Researcher: The target is Tubby C 2 from Oscillospiraceae, possibly a single domain of it: MKYQIKQKIFSIADGFKIKNDAGEDVYTVKSQLLSIGNKLKILDLSGSELCYIEQKLLKFMPEYKIIISGQEIATVKKKFSLLRNNFIINGNGGDFTVEGNYTGHEFKIKNGNTVVAVISKKFFSMSDTYGVEIDDGQDQIVGLALAIVIDMVCHDKK

The starting design is an 80-residue minibinder: SYIEQRKEIQKQIKELFDEIQALYKAGEISDDVMEAAEERMDAIGDELDALFDAGEPYKEIKKVFKERMKEQKEFVKENQ

Where does it sit?

Modeller: Two binder helices meet a site made mostly of target loops, with hydrophobic Leu57, Leu58, Phe60 and Phe80 among Lys56, Lys59, Lys77 and Lys79. All structures and binding effects here are computed, not measured. Each step is compared with the reference, the best design so far.

Researcher: What does p.Gln10Lys do, in helix 1?

Modeller: It ranks lower. Gln10 hydrogen-bonds to the target's backbone at Leu58 and Lys59, whereas the lysine variant has no reliable placement. Lysine cannot accept hydrogen bonds as an amide does, which may matter here.

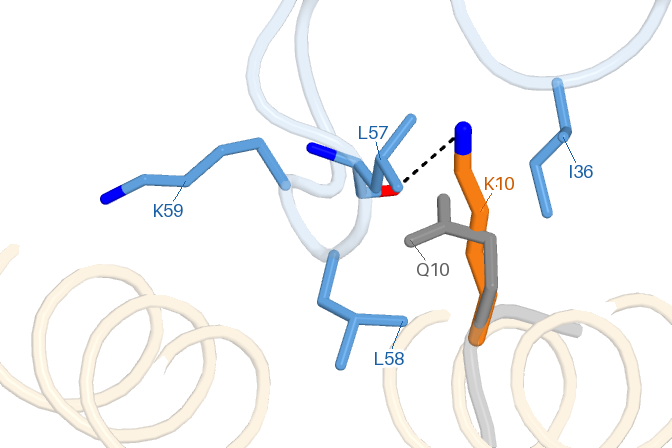
Close-up of p.Gln10Lys with target Ile36 and Leu57 to Lys59, showing the old side chain in gray, the new in orange and target residues in blue. Here and below, any dashes link polar atoms that lie close in one sampled model; some don't hold up in repeat predictions, and the text doesn't count them.

Researcher: And p.Arg6Leu, a turn earlier?

Modeller: Predicted affinity rises sharply, making this the reference. Arg6 lies against target Leu57, while Leu6 meets Leu58, and the binder's Gln10 now bonds to the backbone of target Ile36 and Leu57. An uncharged, greasy side chain probably suits this patch better.

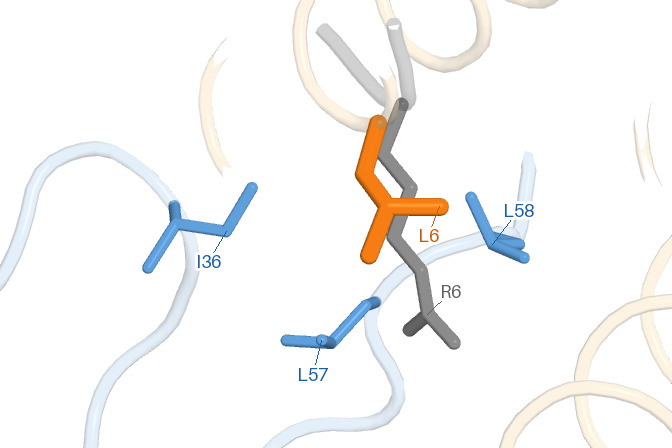
p.Arg6Leu with target Ile36, Leu57 and Leu58.

Researcher: What about p.Ile13Tyr in helix 1 with p.Phe52Val in helix 2?

Modeller: The pair ranks lower, and the pose shifts. Ile13 touches target Leu58 and Phe60; Tyr13 meets Phe60, Met61 and Phe80. Phe52 rests on target Leu57, but Val52 only grazes Leu58 and Phe60. Either size change could be responsible.

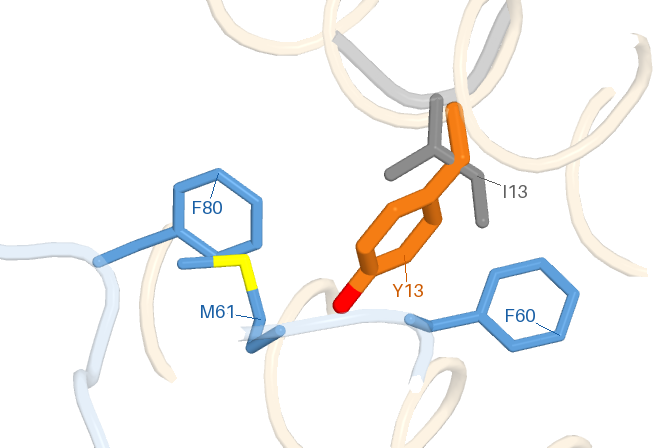
p.Ile13Tyr with target Phe60, Met61 and Phe80, the old binder overlaid on the new pose.

Researcher: How does p.Asp49Glu fare, in helix 2?

Modeller: Predicted affinity falls. Asp49 contacts target Lys56 and Leu58 and bonds to the Leu58 backbone. The longer Glu49 loses that bond, touches Leu57 and approaches target Glu54, which may repel it. The binder's Gln10 also returns to its starting partners.

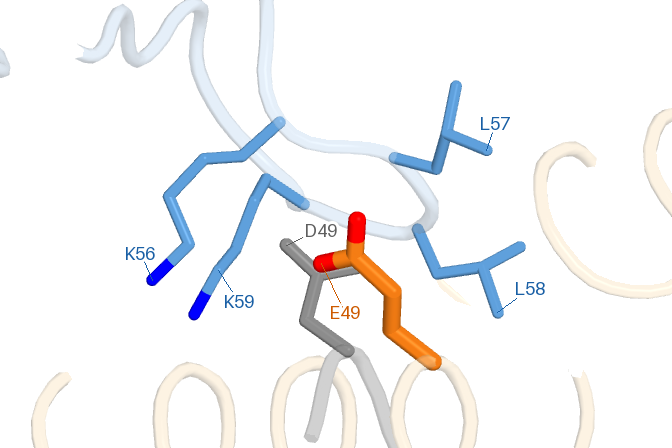
p.Asp49Glu with target Lys56 to Lys59.

Researcher: Take p.Lys14Asp in helix 1 with p.Met41Phe in helix 2.

Modeller: That ranks much lower. Lys14 hardly reaches target Lys158, whereas Asp14 forms a salt bridge with it, and Phe41 meets target Phe60 as Met41 does. However, the binder's Gln10 loses its bonds to Ile36 and Leu57. The larger ring may disturb the fit, but neither change is isolated.

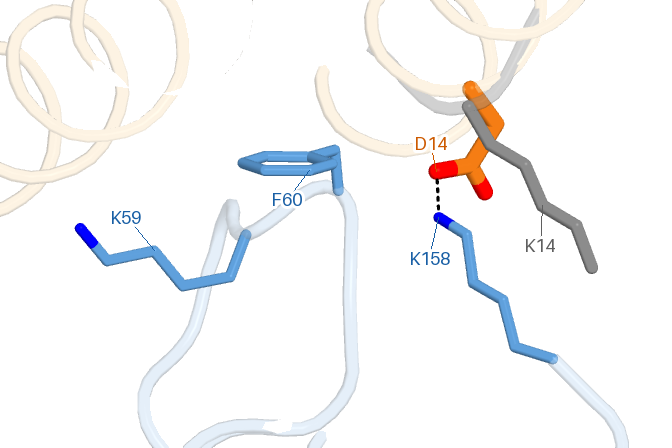
p.Lys14Asp with target Lys59, Phe60 and Lys158.

Researcher: And p.Lys14Arg with p.Asp53Leu?

Modeller: Predicted affinity falls. Arg14 exchanges a faint contact with target Lys158 for one with Phe60. In helix 2, leucine cannot keep Asp53's salt bridge to target Lys65. The backbone bonds from the binder's Gln10 and Asp49 also disappear, so several losses may contribute.

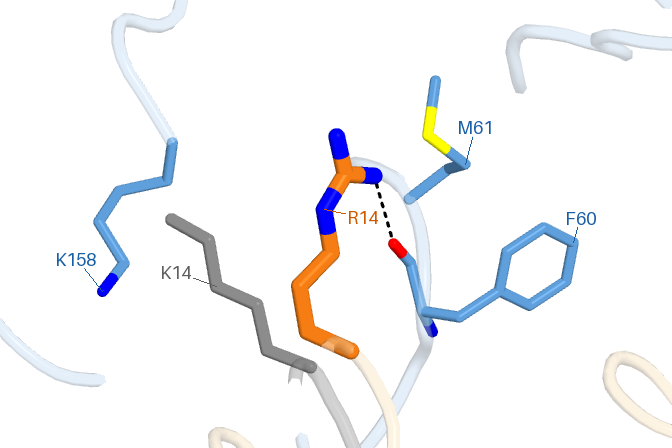
p.Lys14Arg with target Phe60, Met61 and Lys158.

Researcher: What if p.Asp49Glu comes with p.Tyr24Leu, in helix 1?

Modeller: The combination ranks lower. Leu24 keeps the tyrosine's contacts with target Phe80 and Leu82, but Glu49 merely brushes Leu57 and Leu58, without the aspartate's backbone bond. The binder's Gln10 switches partners, as with Glu49 alone.

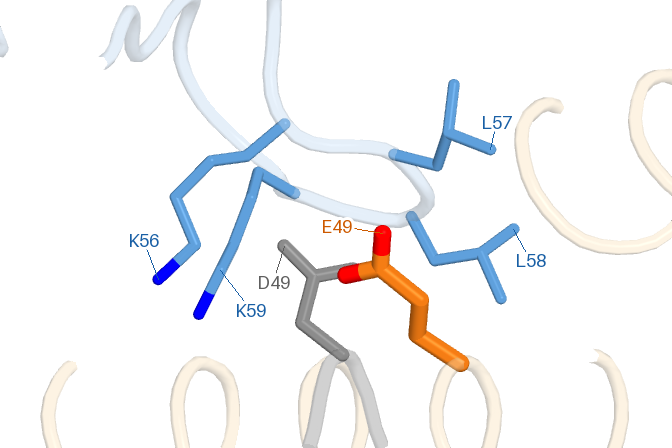
p.Asp49Glu with target Lys56 to Lys59.

Researcher: And p.Asp49Glu with p.Gly45Leu, a turn away?

Modeller: Predicted affinity falls steeply, and no dependable pose emerges. Gly45 lightly touches target Leu58 and Lys59, so a leucine may crowd that loop, though the accompanying change clouds the inference.

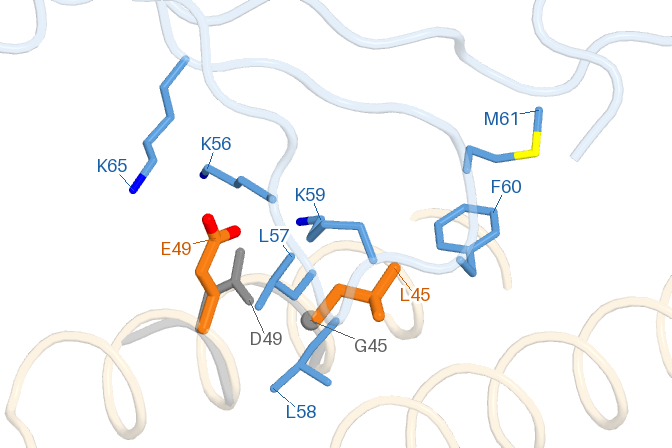
p.Asp49Glu and p.Gly45Leu overlaid on the earlier pose, with target Lys56 to Met61 and Lys65.

Researcher: In helix 1, what do p.Lys7Met and p.Gln10Asn do?

Modeller: Together they rank far lower. Met7 touches target Ser35 and Ile36 but loses Lys7's hydrogen bond to Ser35. Asn10 touches Ile36 without Gln10's backbone bonds, perhaps being too short. The binder's Asp49 loses its backbone bond too.

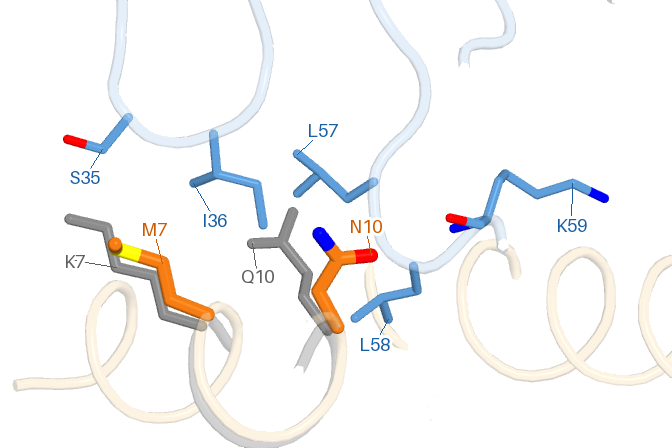
p.Gln10Asn and p.Lys7Met with target Ser35, Ile36 and Leu57 to Lys59.

Researcher: How about p.Asp49Glu with p.Phe52Leu?

Modeller: Predicted affinity rises, and both changes enter the reference. Glu49 bonds to the target backbone at Leu57 as well as Leu58, and contacts Lys56 and Lys59. Leu52 retains the phenylalanine's contact with Leu57, though the binder's Asp46 loses its salt bridge to Lys56. Since Glu49 alone ranks lower, its smaller neighbour may let it settle, but no step isolates Leu52.

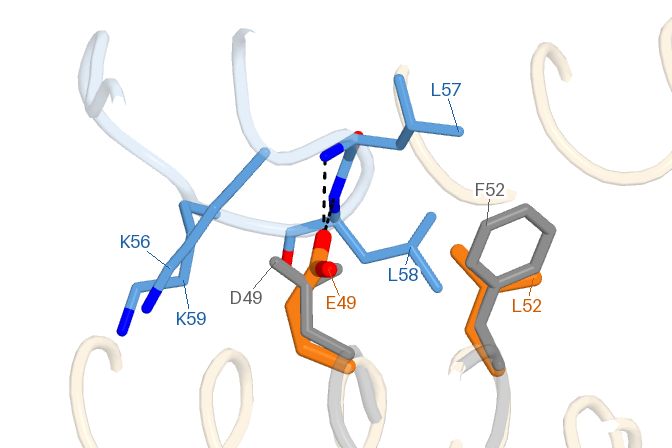
p.Asp49Glu and p.Phe52Leu with target Lys56 to Lys59.

Researcher: What does p.Leu48Ile do, in the same helix?

Modeller: It ranks much lower. Both side chains touch target Leu58, but the binder's Glu49 loses its bond to that residue and Leu52 leaves Leu57, despite salt bridges gained elsewhere. Isoleucine branches nearer the backbone, which may unsettle these neighbours.

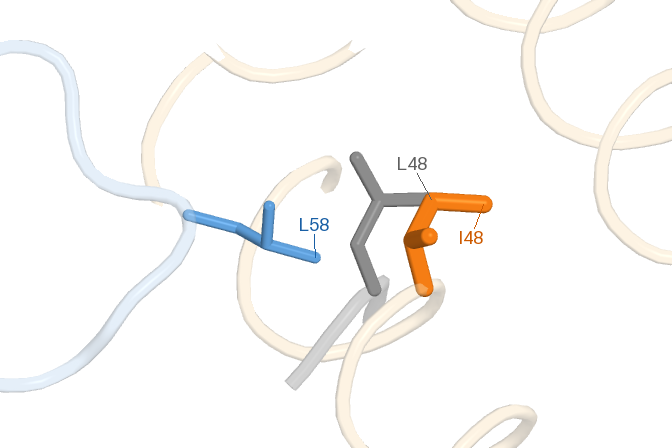
p.Leu48Ile with target Leu58.

Researcher: Earlier in helix 2, what about p.Glu35Arg with p.Glu38Trp?

Modeller: This pair ranks higher and becomes the reference. Glu35 only skims target Lys79, while Arg35 lies against Phe80. Trp38 gives up the glutamate's bond to the Phe80 backbone, but keeps contact with Phe60, Lys79 and Phe80 and adds Met61 and Lys78. A broad ring plausibly suits this hydrophobic surface, though the credit cannot be divided.

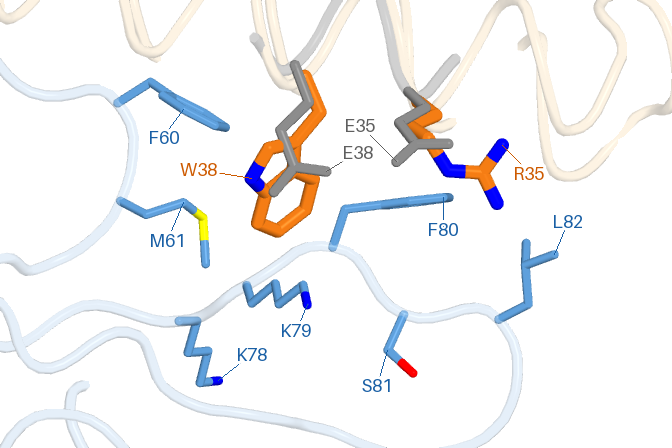
p.Glu38Trp and p.Glu35Arg with target Phe60, Met61 and Lys78 to Leu82.

Researcher: And p.Gln10Met?

Modeller: Predicted affinity falls. Methionine touches target Ile36 and Leu57 but cannot reproduce glutamine's bonds to their backbone, and the binder's Leu6 loses contact with Ile36. Alongside lysine and asparagine, this suggests that both the amide and its reach matter.

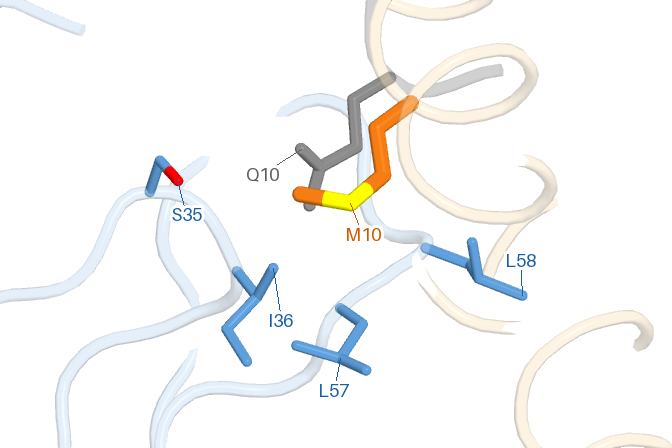
p.Gln10Met with target Ser35, Ile36, Leu57 and Leu58.

Researcher: What happens with p.Gly45Trp?

Modeller: It ranks far lower, with no trustworthy placement. As with leucine, the likely explanation is too little room where the glycine faces target Leu58 and Lys59.

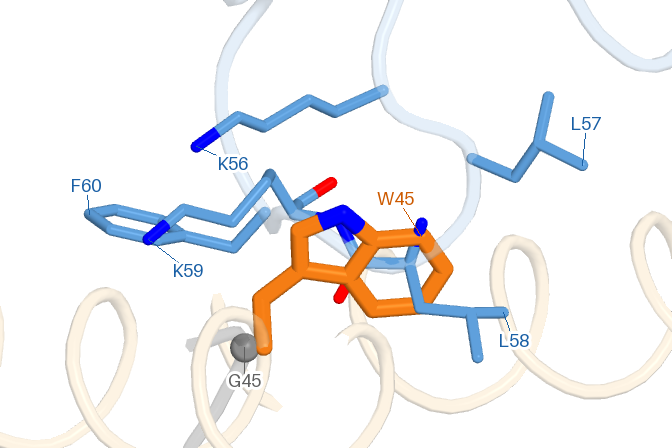
p.Gly45Trp overlaid on the earlier pose, with target Lys56 to Phe60.

Researcher: And p.Met34Ala with p.Trp38Ile?

Modeller: Predicted affinity falls. Ala34 meets target Leu82 instead of Phe80, and Ile38 keeps Phe60 and Phe80 but loses Met61, Lys78 and Lys79. The binder's Arg35 also leaves Phe80. The smaller pair probably covers this patch less well.

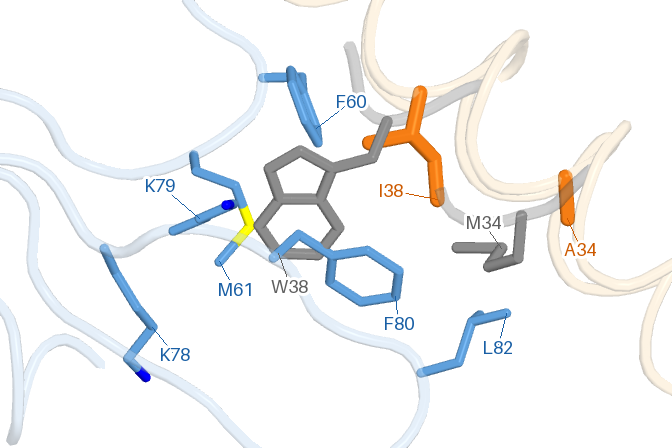
p.Trp38Ile and p.Met34Ala with target Phe60, Met61, Lys78 to Phe80 and Leu82.

Researcher: What about p.Asp46Gln with p.Glu49Gln?

Modeller: That ranks much lower, and the pose becomes uncertain. In the reference, Asp46 forms a salt bridge with target Lys59, despite nearby Glu63, and Glu49 bonds to the loop's backbone. Removing both negative charges plausibly weakens attraction to this lysine-rich stretch.

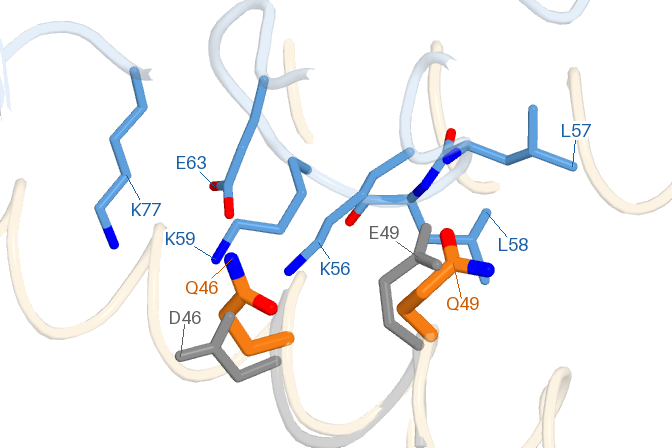
p.Glu49Gln and p.Asp46Gln overlaid on the earlier pose, with target Lys56 to Lys59, Glu63 and Lys77.

Researcher: Which design ranks highest overall?

Modeller: The one carrying p.Arg6Leu, p.Glu35Arg, p.Glu38Trp, p.Asp49Glu and p.Phe52Leu. Its predicted affinity is far above the start's, and its interface is modelled with confidence.

Its sequence is: SYIEQLKEIQKQIKELFDEIQALYKAGEISDDVMRAAWERMDAIGDELEALLDAGEPYKEIKKVFKERMKEQKEFVKENQ

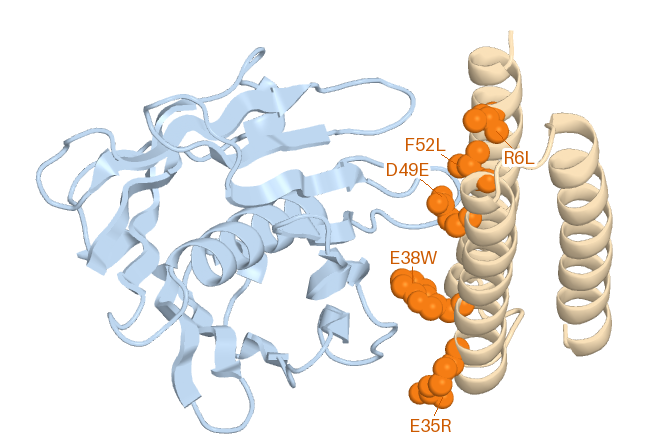
The whole final complex, with the target pale blue, the binder pale orange and side chains that differ from the start as orange spheres.

Researcher: So what does this target want from a binder?

Modeller: The predictions favor hydrophobic cover for its loops: binder Leu6 against target Ile36, Ile13 and Leu48 against Leu58, Leu52 against Leu57, and Met41 against Phe60. Around target Phe60 and Phe80 they favor a broad Trp38, accompanied by Met34 and Arg35.

They also favor precisely placed polar groups. Binder Gln10 reaches the backbone of target Ile36 and Leu57, Lys7 bonds to Ser35, and Glu49, when paired with Leu52, reaches the backbone of Leu57 and Leu58. Acidic Asp42 and Asp46 face target Lys59, with Asp42 also bridging to Lys77.

The things to avoid are bulk at binder Gly45, isoleucine at 48, the tested replacements for Gln10, neutralizing 46 and 49 together, and shrinking 34 and 38 together.